# Minibinder design against a phage tail assembly chaperone

This site on the phage tail assembly chaperone protein (E, or 41 or 14) posed a problem of mixed chemistry. Its mostly helical surface placed aromatic, leucine and methionine side chains among acidic and basic ones, so a binder had to cover nonpolar groups while leaving nearby charges with water or a partner.

Target sequence: MLSRESILAADDLPREEVSIPEWNGTVFVQTMTGTERDRLEAAYNKEPGKDFRARMAVATVCDETGKRLFSEKDILPLGTKSAAALDRILEVAMRLSAFTKKDVDALEGNSNASPSEDSASSSH

Starting minibinder, 79 residues: DDVDLKELLRELKKKGDLDEALAYLAKQFKKAKSPKVSSVIFFIIMIAHLALSKGNNPEEFEKYLNAAEISIDKFLASQ

Modelled complex:
């Protein structure tokens, strides 16, 4: 049986290191906390699409320990940065929040590749 | 009583551009009642935004959506 202490101590937010060539370095992208997800969804409902890439970066970009690099005050400054760099972050955030590996493959532009596992077909 | 995700996917494939798709998704997202349905719609919203950033191509969005559809179906069945 789970306890309050074991739940709060659990490391339940996977993260992935991401190379950002436009910034000459790497960041980590981590899954959102419940609070971060709620805030992102509320912002989307209020103004759909506004600052979406920057808001995703605020919600997910962290250091190697999982500590967020940005806060809400950074949304506008992040909006001035390379769209390609922010899209790399978005792609990883999508993969980490995705339901399956096939969602990841689709997002990376691997849409014409058909791994057989979910399609259950004998190719070659 | 909640958003019908199967109908949502069907309607998205009919949209003529990504701006129409995103407007429709935003409306459906506001209507969603359960966390399960909200999570799926928001994931599709993320896909649509990424497709828009790659050239505002509805055919590209449809390709991503079709590739994800099997996984969305499995997710819905497992809930």
């Amino acid at each position: 049986m789970l306890s309050r202490e074991s739940i709060l101590a659990a490391d339940d937010l996977p993260r992935e290191e991401v190379s950002i060539p436009e910034w000459n370095g790497t960041v980590f992208v981590q899954t959102m906390t419940g609070t971060e997800r709620d805030r992102l969804e509320a912002a989307y409902n209020k103004e759909p699409g506004k600052d979406f890439r920057a808001r995703m970066a605020v919600a997910t970009v962290c250091d190697e320990t999982g500590k967020r690099l940005f806060s809400e005050k950074d949304i506008l400054p992040l909006g001035t940065k390379s769209a390609a760099a922010l899209d790399r972050i978005l792609e990883v955030a999508m993969r980490l929040s995705a339901f399956t590996k096939k969602d990841v493959d689709a997002l990376e532009g691997n849409s014409n590749a058909s791994p057989s596992e979910d399609s259950a077909s004998s190719s070659h | 009583d909640d958003v019908d995700l199967k109908e949502l996917l069907r309607e998205l494939k009919k949209k003529g551009d990504l701006d129409e798709a995103l407007a429709y998704l935003a409306k459906q997202f506001k209507k969603a009642k359960s966390p399960k349905v909200s999570s799926v719609i928001f994931f599709i919203i993320m896909i649509a935004h990424l497709a828009l950033s790659k050239g505002n191509n509805p055919e590209e969005f449809e390709k991503y959506l079709n590739a994800a559809e099997i996984s969305i179906d499995k997710f819905l069945a497992s809930q």

All structures and binding outcomes here were computed, and none was measured. At each step a script edited the parent, meaning the best design up to that point. Edited residues always belonged to the binder.

Step 1. I45Q replaced an isoleucine in binder helix 3 that rested against target Y44. The predicted verdict was greatly reduced binding, and the parent was kept. The variant could not be placed reliably on the target. A polar amide was probably a poor substitute for compact hydrocarbon against the tyrosine ring.

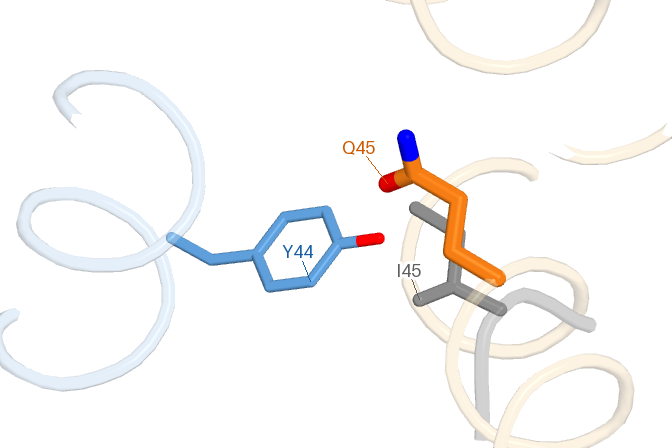
I45Q beside target Y44, with the old side chain in gray, the new one in orange and the target in blue. The close-ups each come from a single predicted structure, whose polar contacts are dashed; some don't hold up in repeat predictions, and the text doesn't count them.

Step 2. F29A removed a ring in helix 2 that lay against target E41, Y44 and N45. The edit was predicted to be detrimental relative to the parent and was dropped. A29 only grazed target N45, and binder K30 lost its hydrogen bond to that residue's backbone. New contacts elsewhere, including a hydrogen bond from binder S38 to target E41, apparently did not make up for the missing ring.

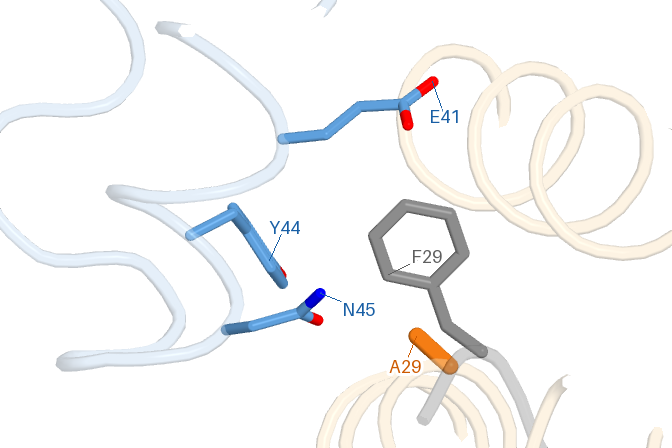
F29A with target E41, Y44 and N45.

Step 3. I45Y put an aromatic side chain in place of the isoleucine touching target Y44. It yielded a binder expected to grip far less firmly than the parent, and was discarded. No dependable binding arrangement emerged. Taken with I45Q, this suggested that the position needed isoleucine's shape as well as its nonpolar character.

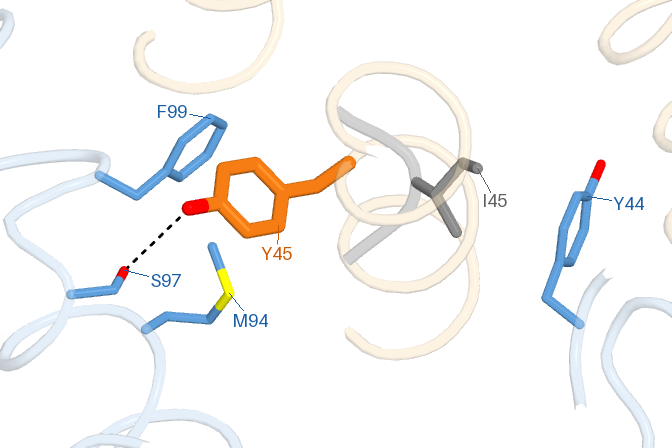
I45Y with target Y44, M94, S97 and F99.

Step 4. F29Y added a hydroxyl to the ring that met target E41, Y44 and N45. The computed verdict was reduced binding, so the parent stood. Y29 hydrogen-bonded to target E41 but no longer lay against Y44. Binder K30 lost its bond to target N45, and binder F42 lost touch with target F52. Accommodating the hydroxyl may have drawn the ring away from its aromatic partner.

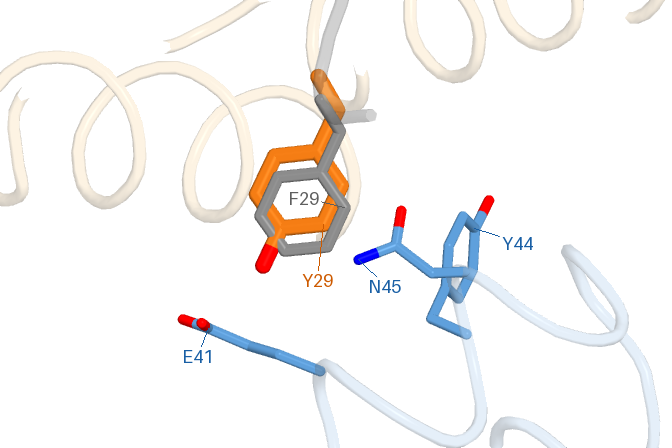
F29Y with target E41, Y44 and N45.

Step 5. F29S exchanged the same ring, with its contacts to target E41, Y44 and N45, for a small polar group. The edit was modelled as harmful to binding and was not kept. S29 hydrogen-bonded to target N45 and binder S39 gained a backbone hydrogen bond with target R37, while binder L50 left target L90. Again, added hydrogen bonds seemed worth less than the ring's broad packing.

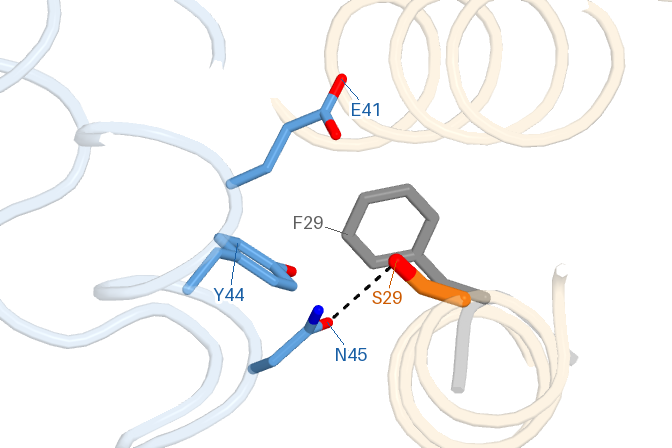
F29S with target E41, Y44 and N45.

Step 6. F29Q placed a flexible amide where phenylalanine had covered target E41, Y44 and N45. The resulting binder was predicted to hold less firmly than the parent and was set aside. Q29 only brushed target E41 and N45. Binder K30 let go of target N45, as did binder F42 of target F52. Glutamine had reach, but presumably lacked the flat nonpolar face this patch favored.

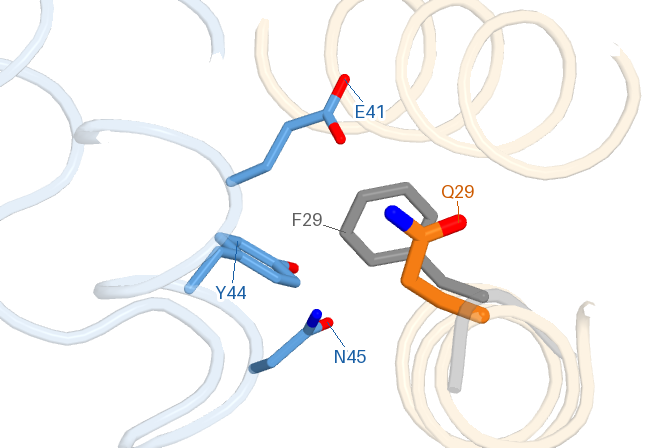
F29Q with target E41, Y44 and N45.

Step 7. F29N substituted a shorter amide for the ring beside target E41, Y44 and N45. The modelled verdict was weaker binding, and F29 stayed. N29 made only glancing contact with target N45, whose backbone lost its hydrogen bond from binder K30. Every replacement for binder F29 had given up packing against target Y44, a plausible common cause of the losses.

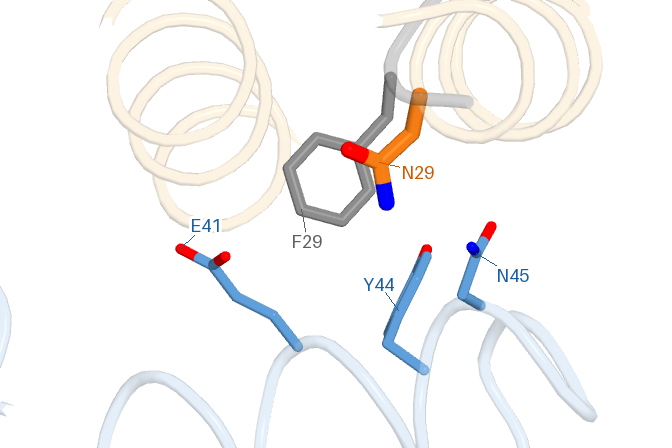
F29N with target E41, Y44 and N45.

Step 8. A26E, I45M and S53A were made together. A26 had touched target P48, I45 had rested on target Y44, and S53 had hydrogen-bonded to target D87. The set was predicted to be strongly detrimental and was dropped. No trustworthy complex was obtained. A charge beside proline, altered packing on tyrosine or the missing hydroxyl could each have contributed, but their effects could not be separated.

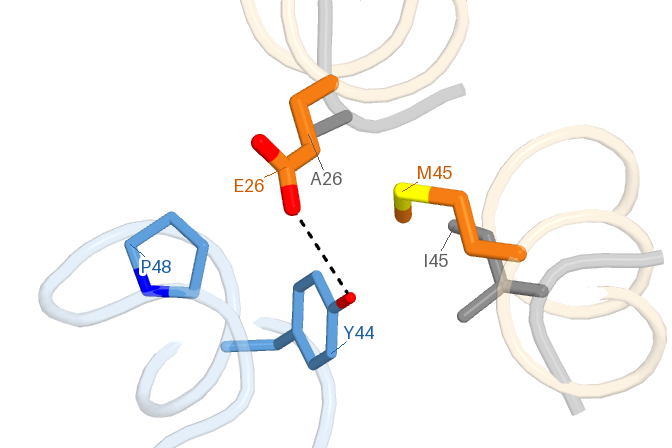
A26E and I45M with target Y44 and P48.

Step 9. F42E put an acid in place of a helix 3 ring nestled among target R37, L40, E41, Y44 and F52. It yielded a binder expected to grip much less firmly, so the parent remained. The variant had no reliable placement. Glutamate probably sacrificed aromatic packing while bringing a charge into a largely nonpolar pocket, next to the like charge of target E41.

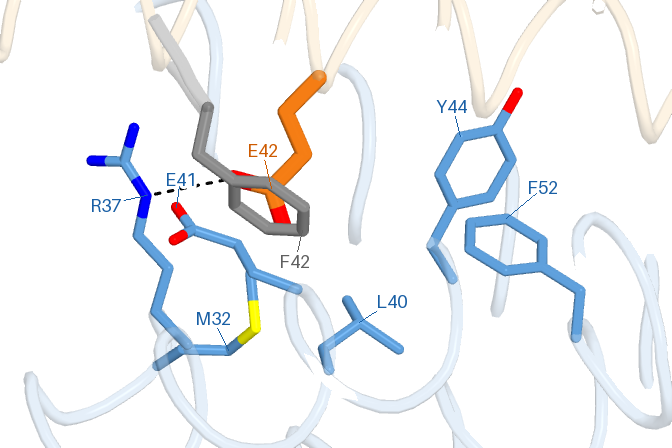
F42E with target M32, R37, L40, E41, Y44 and F52.

Step 10. A67I enlarged an alanine in helix 4 that touched target A106. The predicted verdict was improved binding, and the variant became the parent. I67 lay against target L107 instead, while binder F75 lost contact with target F99. The larger branched side chain probably buried nonpolar surface that a methyl group could not reach.

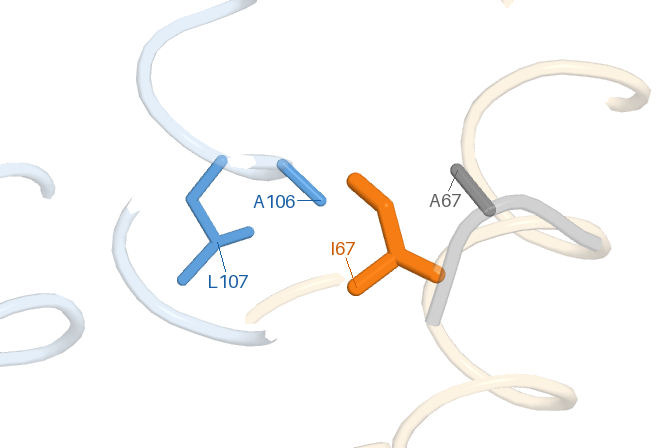
A67I with target A106 and L107, the old binder overlaid on the new pose.

Step 11. V40L lengthened a helix 3 valine that, in the new parent, sat against target F99. The edit was predicted to be detrimental and was not carried forward. Binder L40 found no lasting target contact, and target F99 lost binder F43 as a partner while gaining binder S71. Leucine's different shape may have disturbed the local packing without enough in return.

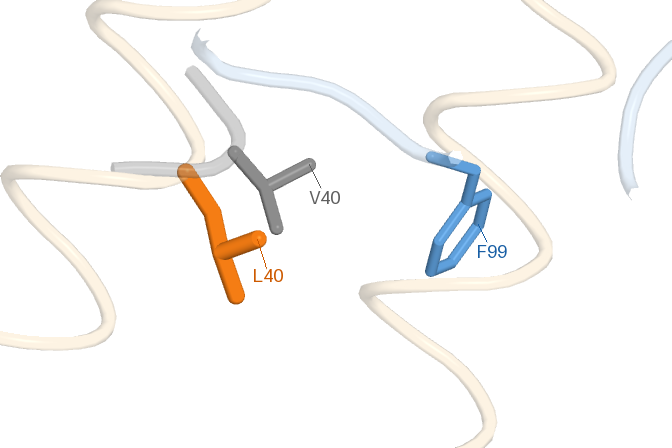
V40L with target F99.

Step 12. I70L moved the branch point of a helix 4 side chain that only skimmed target D103. This gave a binder modelled to hold less firmly than the parent, which was retained. L70 had no persistent contact with the target. The contacts did not explain the loss.

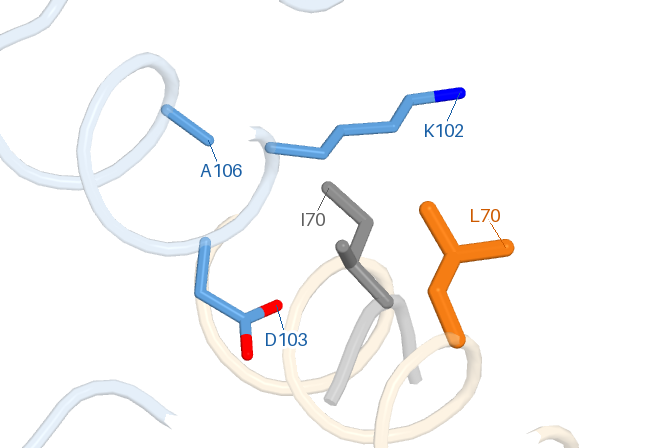
I70L with target K102, D103 and A106.

Step 13. V40Q replaced the valine against target F99 with a longer, polar residue. The computed verdict was stronger binding, and V40Q joined A67I in the parent. Q40 itself made no steady contact, but the binder shifted and its S39 gained hydrogen bonds with target R37, including one involving backbone. Binder K30 stopped packing against target N45. Since both leucine and glutamine gave up the contact with target F99, the benefit probably came indirectly, through the new seating.

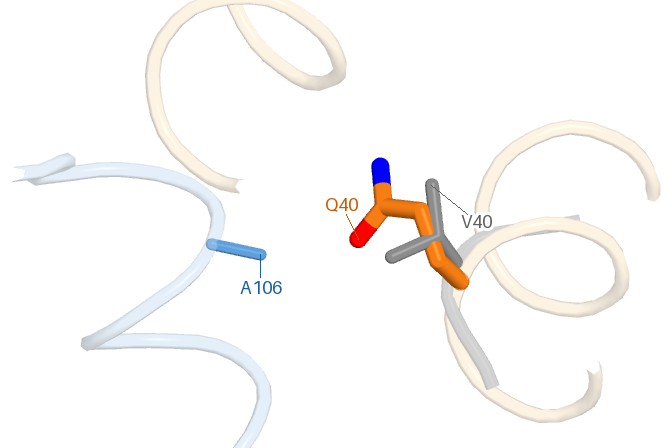
V40Q with target A106, the old binder overlaid on the new pose.

Step 14. K30L, F42Q and S78L were combined. K30 had hydrogen-bonded to the backbone of target N45, F42 had lain among target R37, L40, E41 and Y44, and S78 had no regular target partner. The combination was predicted to be highly detrimental and was discarded. It produced no credible docked arrangement. Loss of the binder's F42 ring was a reasonable suspect given step 9, although none of these edits was tested alone.

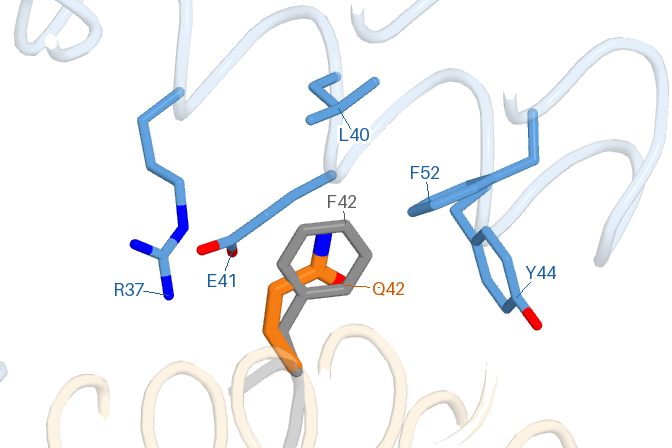
F42Q with target R37, L40, E41, Y44 and F52, the variant overlaid on the earlier design's pose.

Step 15. K74R changed a helix 4 lysine that had no sustained target contact. It yielded a binder expected to grip about as firmly as the parent, which stayed unchanged. R74 formed a salt bridge with target D103. Such a pairing may bring little net gain when water already solvates both charges well.

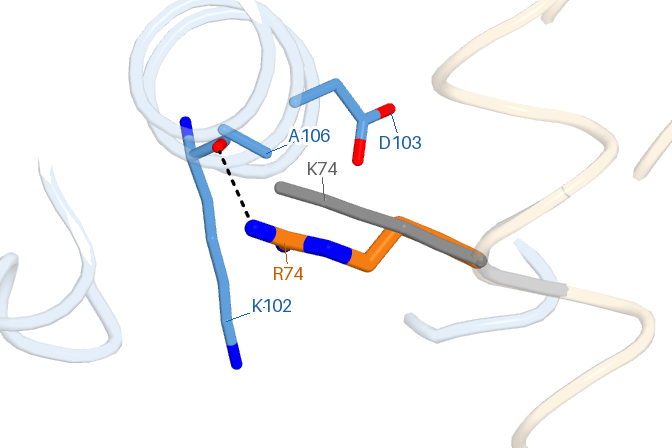
K74R with target K102, D103 and A106, the old binder overlaid on the new pose.

Step 16. F43N, L50V and K74R were introduced together. F43 had touched target M94, L50 had lain against target L90, E91 and M94, and K74 had no steady partner on the target. The predicted verdict was improved binding, and all three entered the parent. In a shifted pose, N43 hydrogen-bonded to target R37 and met A98, while V50 kept the leucine's partners. R74 paired with target D103, though it lay near the like charge of target K102. Binder M46 also reached target S97 and A98, and binder F42 regained target F52. The smaller side chains may have let helix 3 settle more snugly. K74R alone had been neutral, so the gain seemed to need at least one of the other edits, but neither could be singled out.

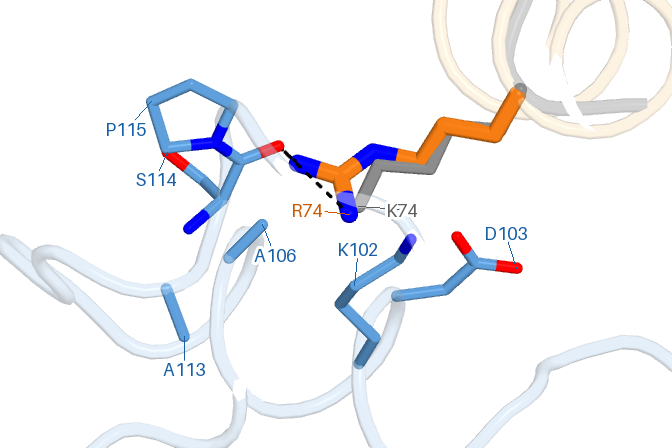
K74R with nearby target residues including K102, D103 and A106, the old binder overlaid on the new pose.

Step 17. I45M, S53D and S78L were applied as a set. I45 had rested on target Y44 and S53 on target D87, while S78 had no consistent contact. The set was computed to be severely detrimental and was dropped. The binder shifted, with M45 still against target Y44 and L78 still unengaged. Binder D53 formed a salt bridge with target R53 but also pressed against the acidic target D87. Binder N43 and M46 lost target A98, and M46 lost target S97 too. Charge repulsion may have unseated the helix, although I45M, also present in step 8, could have contributed.

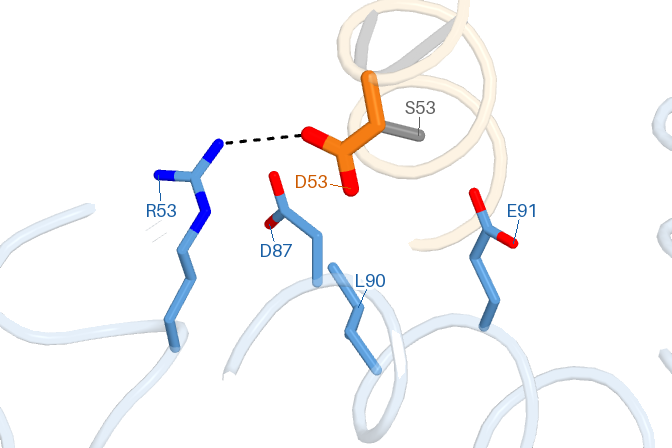
S53D with target R53, D87, L90 and E91, the old binder overlaid on the new pose.

Step 18. F42N swapped the ring lying among target L40, E41, Y44 and F52 for a small amide. It yielded a binder predicted to grip far less firmly, and the parent was kept. No well-defined complex resulted. As with the other polar replacements here, the likely cost was leaving the target's leucine and aromatic rings without a nonpolar partner.

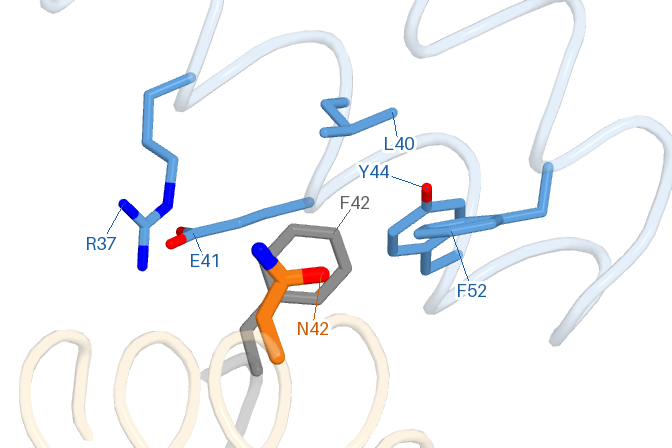
F42N with target R37, L40, E41, Y44 and F52.

The best design overall came from step 16 and carried V40Q, F43N, L50V, A67I and K74R. It was predicted to bind far better than the starting design, and its interface was modelled with confidence.

Final sequence: DDVDLKELLRELKKKGDLDEALAYLAKQFKKAKSPKVSSQIFNIIMIAHVALSKGNNPEEFEKYLNIAEISIDRFLASQ

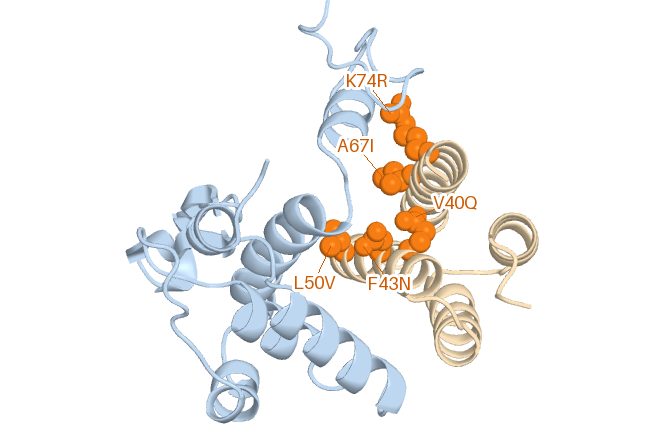
The whole final complex, with the target in pale blue, the binder in pale orange and side chains that differ from the start as orange spheres.

The predictions favored a nonpolar cluster around target Y44, made of phenylalanines at binder positions 29 and 42 and isoleucine at 45. Binder H49 added packing and a hydrogen bond to the same tyrosine, while binder M46, I47 and V50 covered the patch around target M94, and binder K54 paired with target E91. Of those, positions 46, 47, 49 and 54 were never varied, so their preferences remained untested.

Outside this core, the predictions favored isoleucine at binder position 67, facing target F99 and L107, and isoleucine over leucine at 70. They also favored glutamine at binder position 40 and, as a group, asparagine at 43, valine at 50 and arginine at 74. Both of those gains came with new hydrogen bonding to target R37. The changes to avoid, on these predictions, were polar replacements at binder position 42, departures from isoleucine at 45, leucine at 40, possibly an acid facing target D87, and trading the ring packing of binder F29 for a hydrogen bond.